# Side-chain changes in a nanobody modelled against acyl carrier protein

A binder at this site on a Terrabacteria-group acyl carrier protein faced two kinds of surface at once: an exposed hydrophobic patch on a helix, and the acidic side chains around it. Covering the patch meant approaching carboxylates that are costly to remove from water.

Target sequence: MLERLQAVIADKLSVEVSEVTPEATFREDLGADSLDLFEVVMGIEEEFGISIENEDLEKIQTVGDALAYITDKQ

Starting nanobody (VHH): DVQLVESGGGLVQPGGSLRLSCAASGFTFSRSVSGWFRQAPGKEREFIGAINSDGTTRYYEVSEKGRFTISRDNSKNTLYLQMNSLRPEDTAVYYCAAKARLPGGGRETYWGQGTLVTVSS

A model of the two together, with the target as the first chain:
């Protein structure tokens, strides 16, 4: 699950998969702007077959936060 | 040359409606994620919302999302923002932005110059 998540994030943000650590923040560490984050969310929804609520997006700041969210929704 | 040109701004009374357009050129608009931002005097630029490349998925950041609707027409390379029930607090310069893939694989966010919307009685 983590490896698939890392691949989606690396692709959407055009970063090396090695930079996509569980502790990395999307905005500060990976350099994502608001459009990038929208693309990442869509990529995660597509890859894992889940729906991410707008209210939950504020809770997802790191790669690890995203993994926990996906795990909870599957 | 990548260009995004906003239009449709102006003076409108509270409670009124306005439709902004953003004409895109110099990149493949139909493969881009695009969105709208605004900046009120003395404030930081604020994200309004975004739309995916074929227009099937939309996201709205602002709590008043029922008042604003983002749409796109890829045959015209144009992004739209429909604003209803306008309030004086909506007075700002409105910017469109797009995330475009460059030849050779890079990605960049491109910004328009902005269009001013003034909501005043």
């Amino acid at each position: 699950m983590l490896e698939r998540l890392q691949a989606v994030i690396a692709d959407k943000l055009s970063v090396e998969v090695s930079e996509v650590t569980p502790e990395a923040t999307f905005r500060e560490d990976l350099g994502a702007d608001s459009l990038d984050l929208f693309e990442v969310v869509m990529g995660i929804e597509e890859e894992f077959g889940i729906s991410i609520e707008n209210e939950d997006l504020e809770k997802i700041q790191t790669v690890g936060d995203a993994l926990a969210y996906i795990t909870d929704k599957q | 040359d990548v260009q995004l040109v906003e239009s449709g701004g102006g003076l409108v009374q509270p409670g009124g409606s306005l439709r902004l357009s953003c004409a895109a050129s110099g990149f493949t608009f139909s493969r881009s994620v695009s969105g709208w931002f605004r900046q009120a005097p003395g404030k930081e630029r604020e994200f309004i919302g975004a739309i995916n490349s074929d227009g099937t998925t939309r996201y709205y950041e602002v709590s008043e999302k029922g008042r604003f609707t983002i749409s796109r027409d890829n045959s015209k390379n144009t992004l739209y923002l429909q604003m209803n029930s306008l309030r004086p607090e909506d007075t700002a310069v409105y910017y469109c932005a797009a995330k475009a893939r460059l030849p050779g694989g890079g990605r960049e966010t491109y910004w328009g110059q902005g269009t001013l919307v003034t909501v005043s009685s």

All structures and outcomes described here were computational predictions, and none was checked by experiment. Numbering is sequential along each chain and follows no antibody scheme. A script chose the changes, and each variant was built on and compared with the best design so far, called the reference.

In the starting model, binder Val33, Ala50, Asn52, Thr57 and Tyr59 surrounded target Phe38, while framework Phe37 and Phe47 rested on target Ser34. The binder's CDR3 met the acidic residues through Lys99, Arg107 and Thr109.

## The acidic rim and the hydrophobic patch

The CDR3 change K99Y greatly weakened predicted binding. Binder Lys99 had formed salt bridges with target Asp33 and Asp36 and lain against Leu35, whereas the variant could not be placed reliably. A neutral, bulky ring was probably a poor substitute for a flexible cation between two carboxylates.

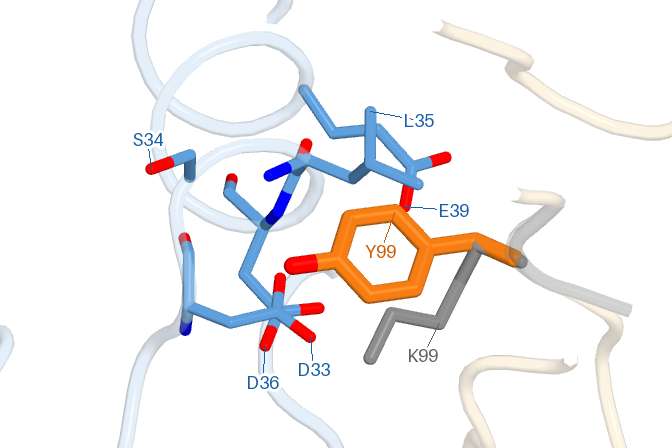
K99Y laid onto the reference pose near target Asp33, Leu35 and Asp36, with the old side chain gray, the new one orange and target residues blue. Each close-up shows one of several predicted models, with close polar atoms joined by dashes; only those that persist from model to model count as bonds in the text.

Introduced into the reference, V33L in CDR1 produced a loss in predicted binding. Valine had touched target Leu35, Phe38 and Glu39; leucine kept the last two but exchanged Leu35 for Met42. The longer side chain may have fitted less well against the helix, despite being hydrophobic too.

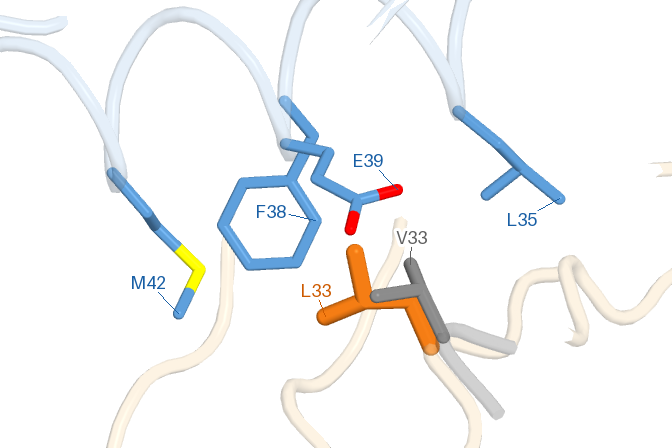
V33L beside target Leu35, Phe38, Glu39 and Met42.

T57M in CDR2 with A97E in CDR3 rendered the binder about as potent as the reference in the model, and neither was kept. Binder Met57 touched target Met42 but no longer Phe38. Binder Glu97 gained packing on target Leu35 while bringing negative charge near Asp33, so gains and costs may have cancelled.

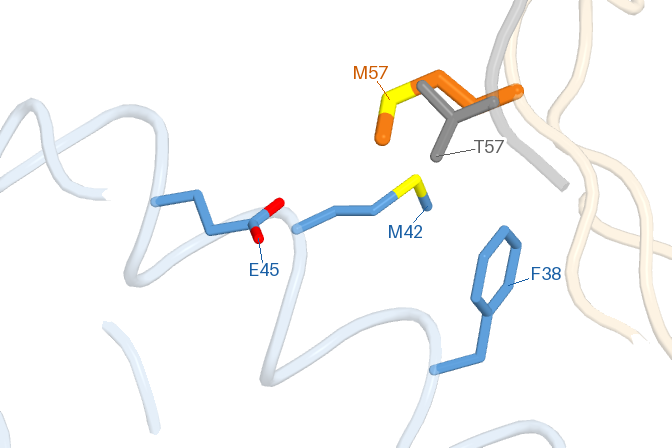
T57M beside target Phe38, Met42 and Glu45.

The triple change I51L, Y59L and K99F sharply weakened predicted binding, and no dependable pose emerged. In the reference, binder Ile51 only grazed target Phe38, while binder Tyr59 lay across target Phe38, Asn54 and Leu57. Losing the lysine's charge was a plausible cause, as with K99Y, although the CDR2 changes could have contributed.

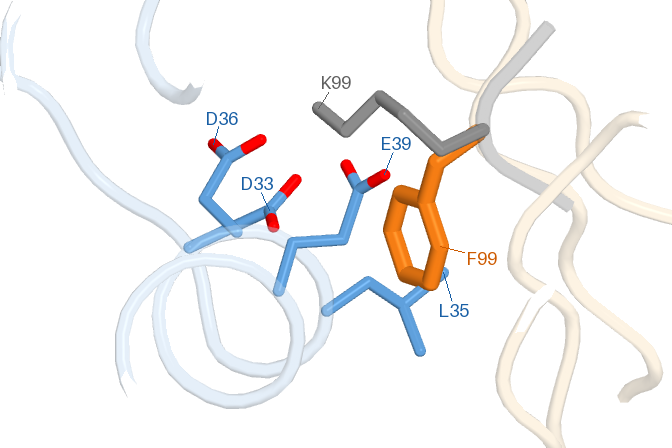
K99F laid onto the reference pose near target Asp33, Leu35, Asp36 and Glu39.

## CDR3 beside target Lys12 and Ser14

Introduced into the reference, R107N produced a gain in predicted binding and was carried forward. Arginine had formed salt bridges with target Asp36 and Glu39. Asparagine kept its hydrogen bond to the target Lys12 backbone, made a backbone hydrogen bond with Ser14 and hydrogen-bonded to Glu39. Binder Arg101 gained a salt bridge to target Asp11, while binder Lys99 lost its bridge to target Asp33. A compact amide apparently suited this spot better than a long cation, even among acidic residues.

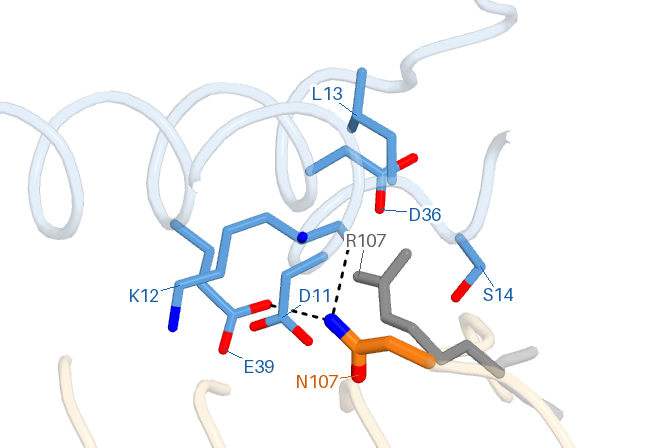
R107N beside target Lys12, Ser14, Asp36 and Glu39.

N52S, T57I and N107E together rendered the binder far less potent than the new reference in the model. Binder Glu107 lost the asparagine's hydrogen bonds and sat near target Glu39, where repulsion was likely. The pose also shifted, taking binder Tyr59 off target Phe38 and Asn54 and leaving binder Ile57 without a stable partner, so no single cause could be assigned.

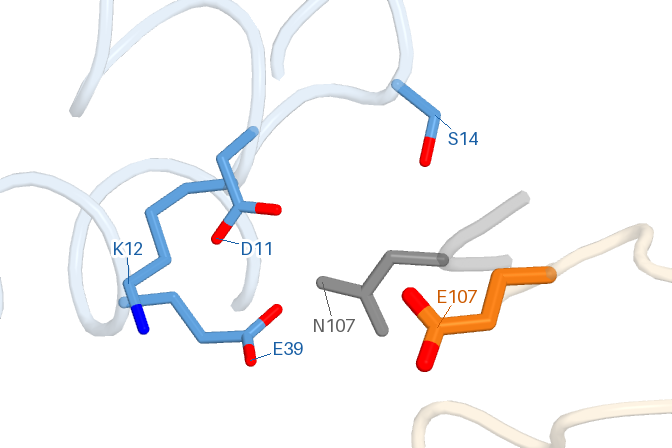
N107E beside target Lys12, Ser14 and Glu39.

The combination S34T, T56G and N107T greatly weakened predicted binding. Binder positions 34 and 56 had little or no contact before or after. Binder Thr107, however, made none of the asparagine's hydrogen bonds, and binder Arg101 lost its salt bridge to target Asp11. Threonine may have been too short to reach the same partners.

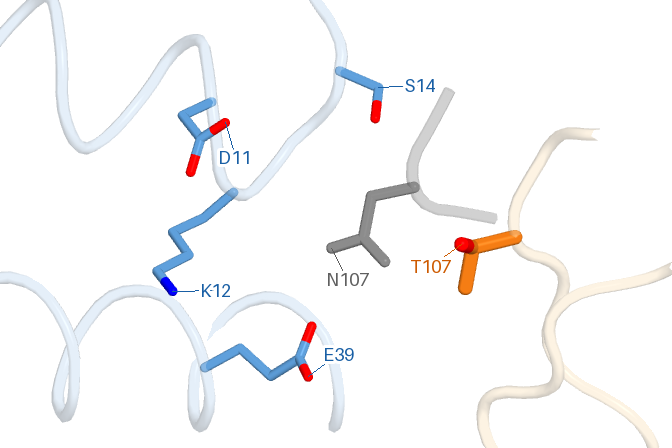
N107T beside target Asp11, Lys12, Ser14 and Glu39.

## CDR1 and CDR2 around target Phe38

Introduced into the reference, V33M and G35S produced a large loss in predicted binding, with no trustworthy placement on the target. Binder Val33 had sat against target Leu35, Phe38 and Glu39, and binder Gly35 had just brushed target Leu35. Both changes added bulk where CDR1 probably had little room.

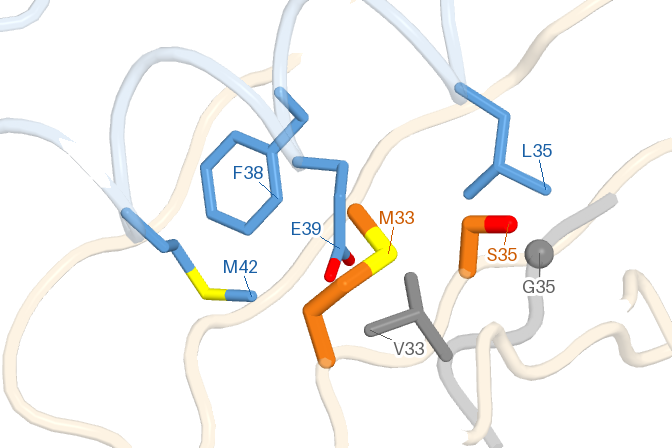
V33M and G35S with target Leu35, Phe38, Glu39 and Met42.

V33Y alone rendered the binder far less potent in the prediction. The model settled on no reliable arrangement, so the tyrosine's contacts could not be read. Together with the leucine and methionine variants, this suggested a size limit at binder position 33.

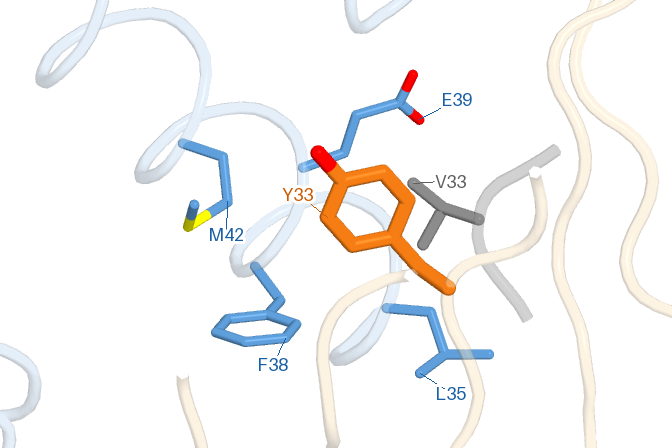
V33Y with target Leu35, Phe38, Glu39 and Met42.

The paired changes N52V and R101H strongly weakened predicted binding. Binder Val52 touched target Phe38 and Met42, as asparagine had. Binder His101 gave up the arginine's salt bridge and backbone hydrogen bond to target Asp11 and bonded instead to target Glu39, which lost its bond to binder Asn107. The disturbed CDR3 network seemed the likelier cause.

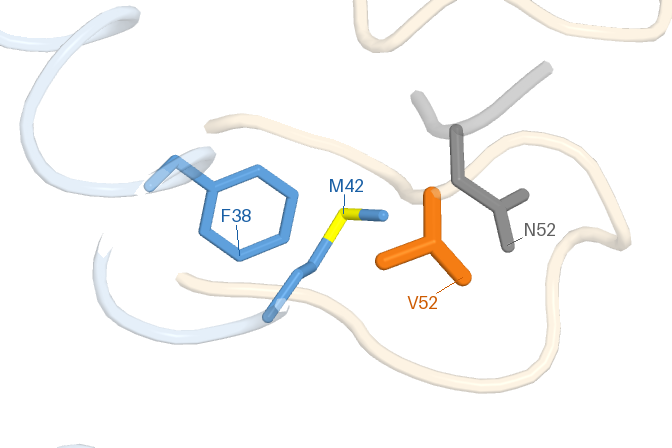
N52V beside target Phe38 and Met42.

Introduced into the reference, N52Y and Y59L produced a large drop in predicted binding. Binder Tyr52 added contacts with target Lys12 and Glu39, but binder Leu59 traded packing on target Phe38, Asn54 and Leu57 for a backbone hydrogen bond to Asn54. The pose moved, and CDR3 lost bonds to target Asp11 and Ser14. New local contacts apparently could not offset the wider disruption.

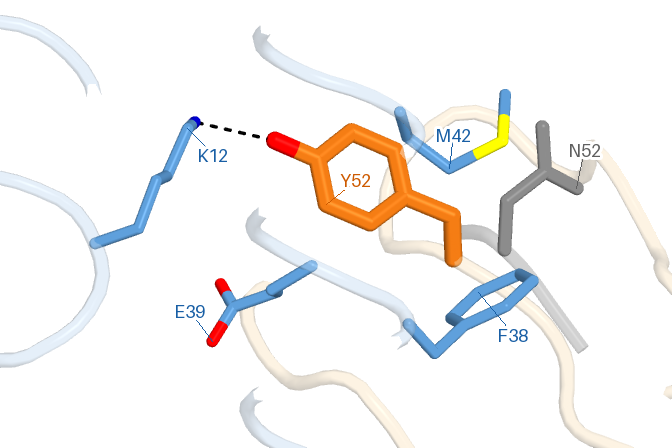
N52Y beside target Lys12, Phe38, Glu39 and Met42.

I51L with T57D rendered the binder less potent in the model. Binder position 51 remained marginal to the interface. Binder Asp57 only skimmed target Phe38, on which threonine had rested, and binder Asn52 also lost its packing there. A short carboxylate may have been a poor neighbour for the aromatic ring.

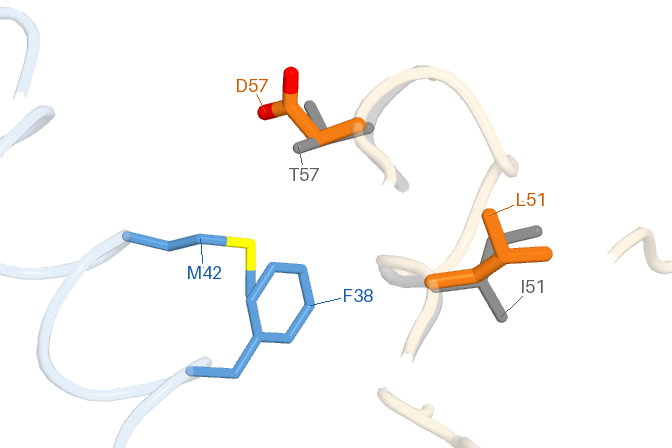
T57D and I51L beside target Phe38 and Met42.

## The flanks at target Asp33 and Glu45

The double change S34A and T109K strengthened predicted binding, and this variant became the reference. Binder residue 34 still only grazed target Leu35. Where threonine had hydrogen-bonded to target Asp33, binder Lys109 formed salt bridges with target Asp33 and Asp36, and binder Lys99 gained bonds to target Glu39 and the Lys12 backbone. Some packing was lost elsewhere, but fuller pairing of the acidic rim probably outweighed it. Neither change was tested alone.

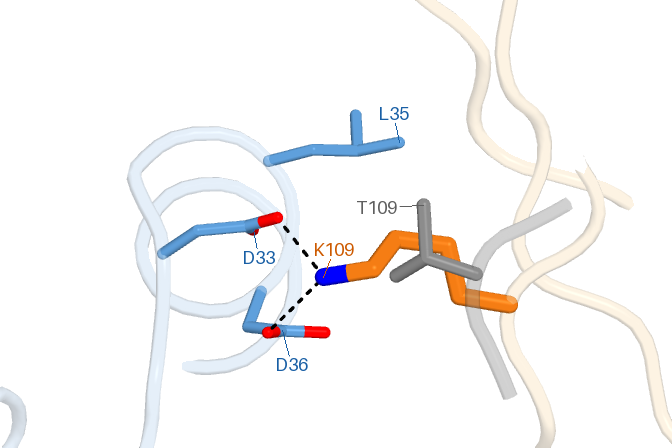
T109K beside target Asp33, Leu35 and Asp36.

Introduced into that reference, N52S, S53A and T57E produced a gain in predicted binding, and all were retained. Binder Ser52 kept the contact with target Phe38, and binder position 53 still had no lasting partner. Binder Glu57 stayed on target Met42 but left Phe38 and approached the like charge of Glu45. These contacts did not explain the improvement.

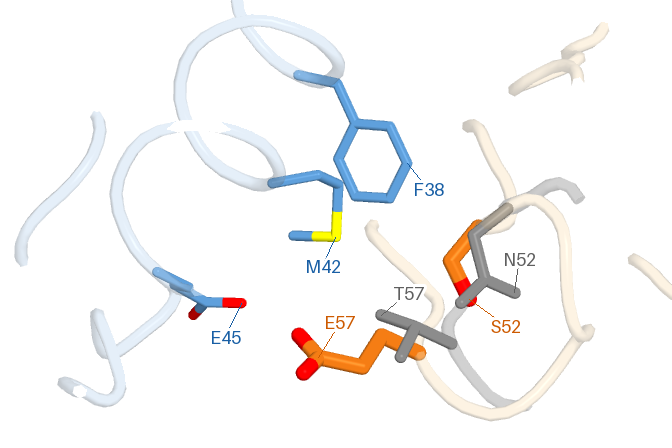
T57E and N52S beside target Phe38, Met42 and Glu45.

S30G left the binder's predicted potency about equal to that of the updated reference and was not kept. Neither serine nor glycine at this CDR1 position made a persistent contact with the target.

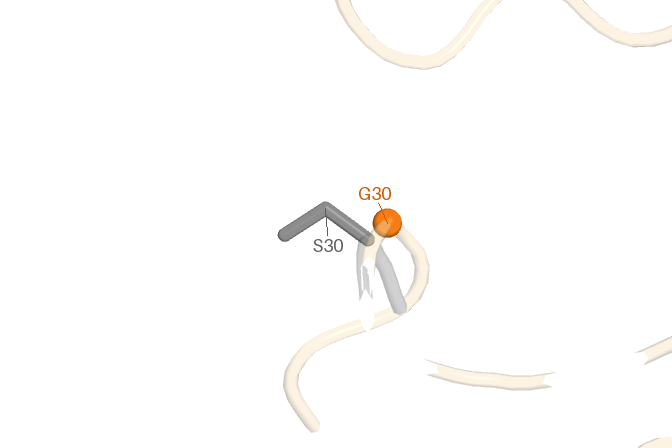
S30G, with no target residue close enough to be drawn.

The triple change E57I, N107E and K109T greatly weakened predicted binding. Binder Ile57 touched target Phe38 in place of Met42. Binder Glu107 lost the hydrogen bonds to target Lys12 and Glu39 and placed its charge near the latter. Binder Thr109 replaced the lysine's salt bridges with a hydrogen bond to target Asp33, so CDR3 probably matched the acidic surface less well at both positions.

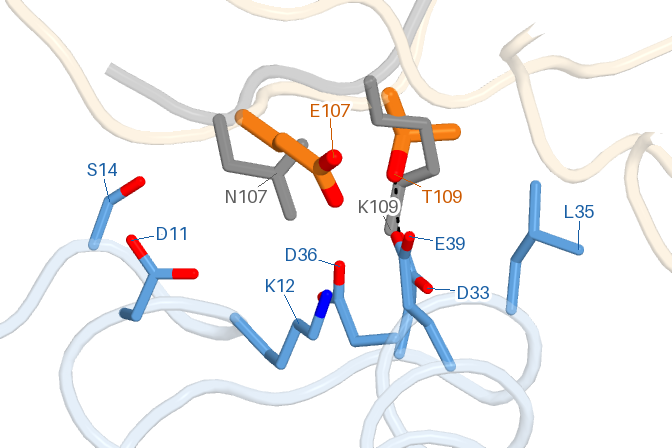
N107E and K109T beside target Lys12, Ser14, Asp33, Asp36 and Glu39.

Introduced into the reference, S52R, E57D and K109R produced a large loss in predicted binding. Binder Arg109 preserved the lysine's contacts, which pointed tentatively to CDR2. There, binder Arg52 left target Phe38 for Met42 and a salt bridge with Glu45, while binder Asp57 lost target Met42 and scarcely reached Phe38. Poorer coverage of the hydrophobic patch may have outweighed the new charge pair.

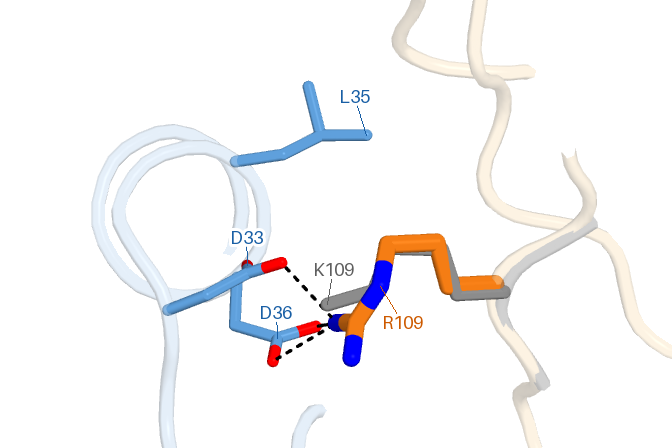
K109R beside target Asp33, Leu35 and Asp36.

S52M, R101H and K109Y rendered the binder far less potent in the model, and its position on the target became uncertain. The changes enlarged the side chain facing target Phe38 and removed cations paired with target Asp11, Asp33 and Asp36. The lost charges were a plausible cause, though not an isolated one.

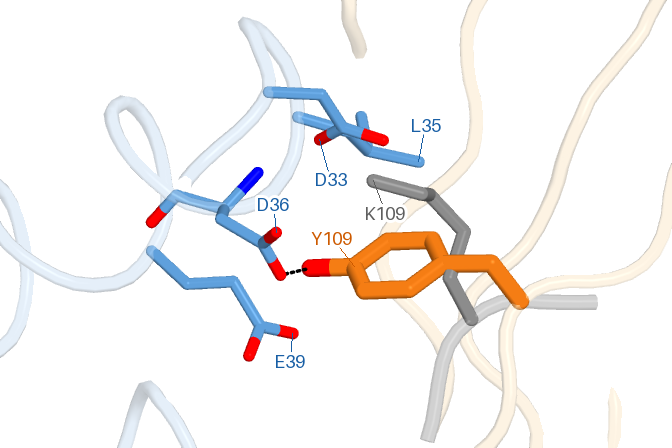
K109Y with target Asp33, Leu35, Asp36 and Glu39.

The pair E57I and K109T weakened predicted binding. Binder Ile57 again moved from target Met42 to Phe38, and binder Thr109 only hydrogen-bonded to target Asp33. Binder Lys99 lost its bonds to target Lys12 and Glu39, and packing regained elsewhere apparently did not compensate. The loss was smaller than when N107E accompanied the same pair, which implicated binder Glu107 as a separate liability.

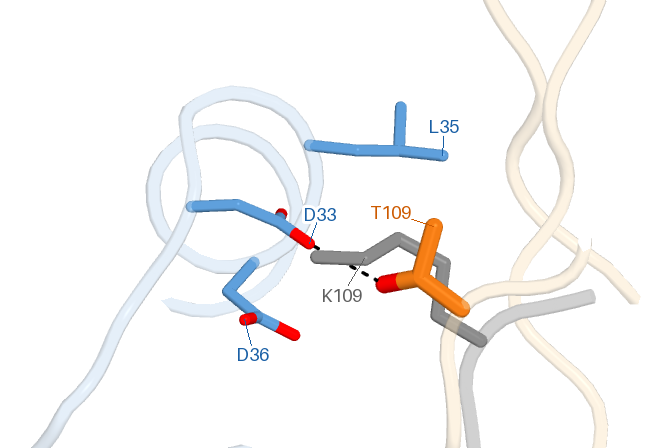
K109T beside target Asp33, Leu35 and Asp36.

## The interface as a whole

The best design carried S34A, N52S, S53A, T57E, R107N and T109K. Its interface was modelled with confidence, and its predicted binding was far better than that of the starting nanobody.

Final sequence: DVQLVESGGGLVQPGGSLRLSCAASGFTFSRSVAGWFRQAPGKEREFIGAISADGTERYYEVSEKGRFTISRDNSKNTLYLQMNSLRPEDTAVYYCAAKARLPGGGNEKYWGQGTLVTVSS

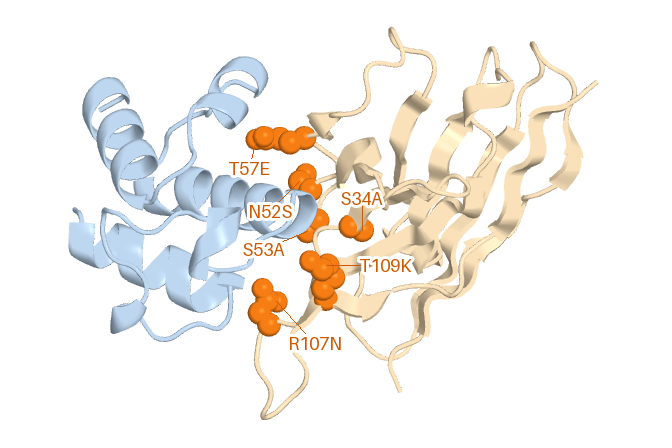
The final complex, with the target pale blue, the binder pale orange and side chains that differ from the start as orange spheres.

Along the acidic rim, the predictions favored cations at particular binder positions: Lys99 for target Asp36 and Glu39, Arg101 for target Asp11, and Lys109 for target Asp33 and Asp36. At binder position 107 they preferred neutral asparagine, hydrogen-bonded to target Lys12, Ser14 and Glu39, even over arginine.

Over the hydrophobic patch, they favored a binder with compact Val33, Ala50 and Ser52 and aromatic Tyr59 around target Phe38. Framework Phe37 and Phe47 covered target Leu35, although these and binder Ala50 were never varied. Support for binder Ser52, Glu57, Tyr59, Arg101 and Lys109 came only from combined changes.

The predictions argued most directly against enlarging binder residue 33, replacing binder Lys99 with an aromatic residue, or placing an acid at binder position 107. Variants with bulky side chains at binder position 52 or aspartate at 57 also fared poorly, though always alongside other changes.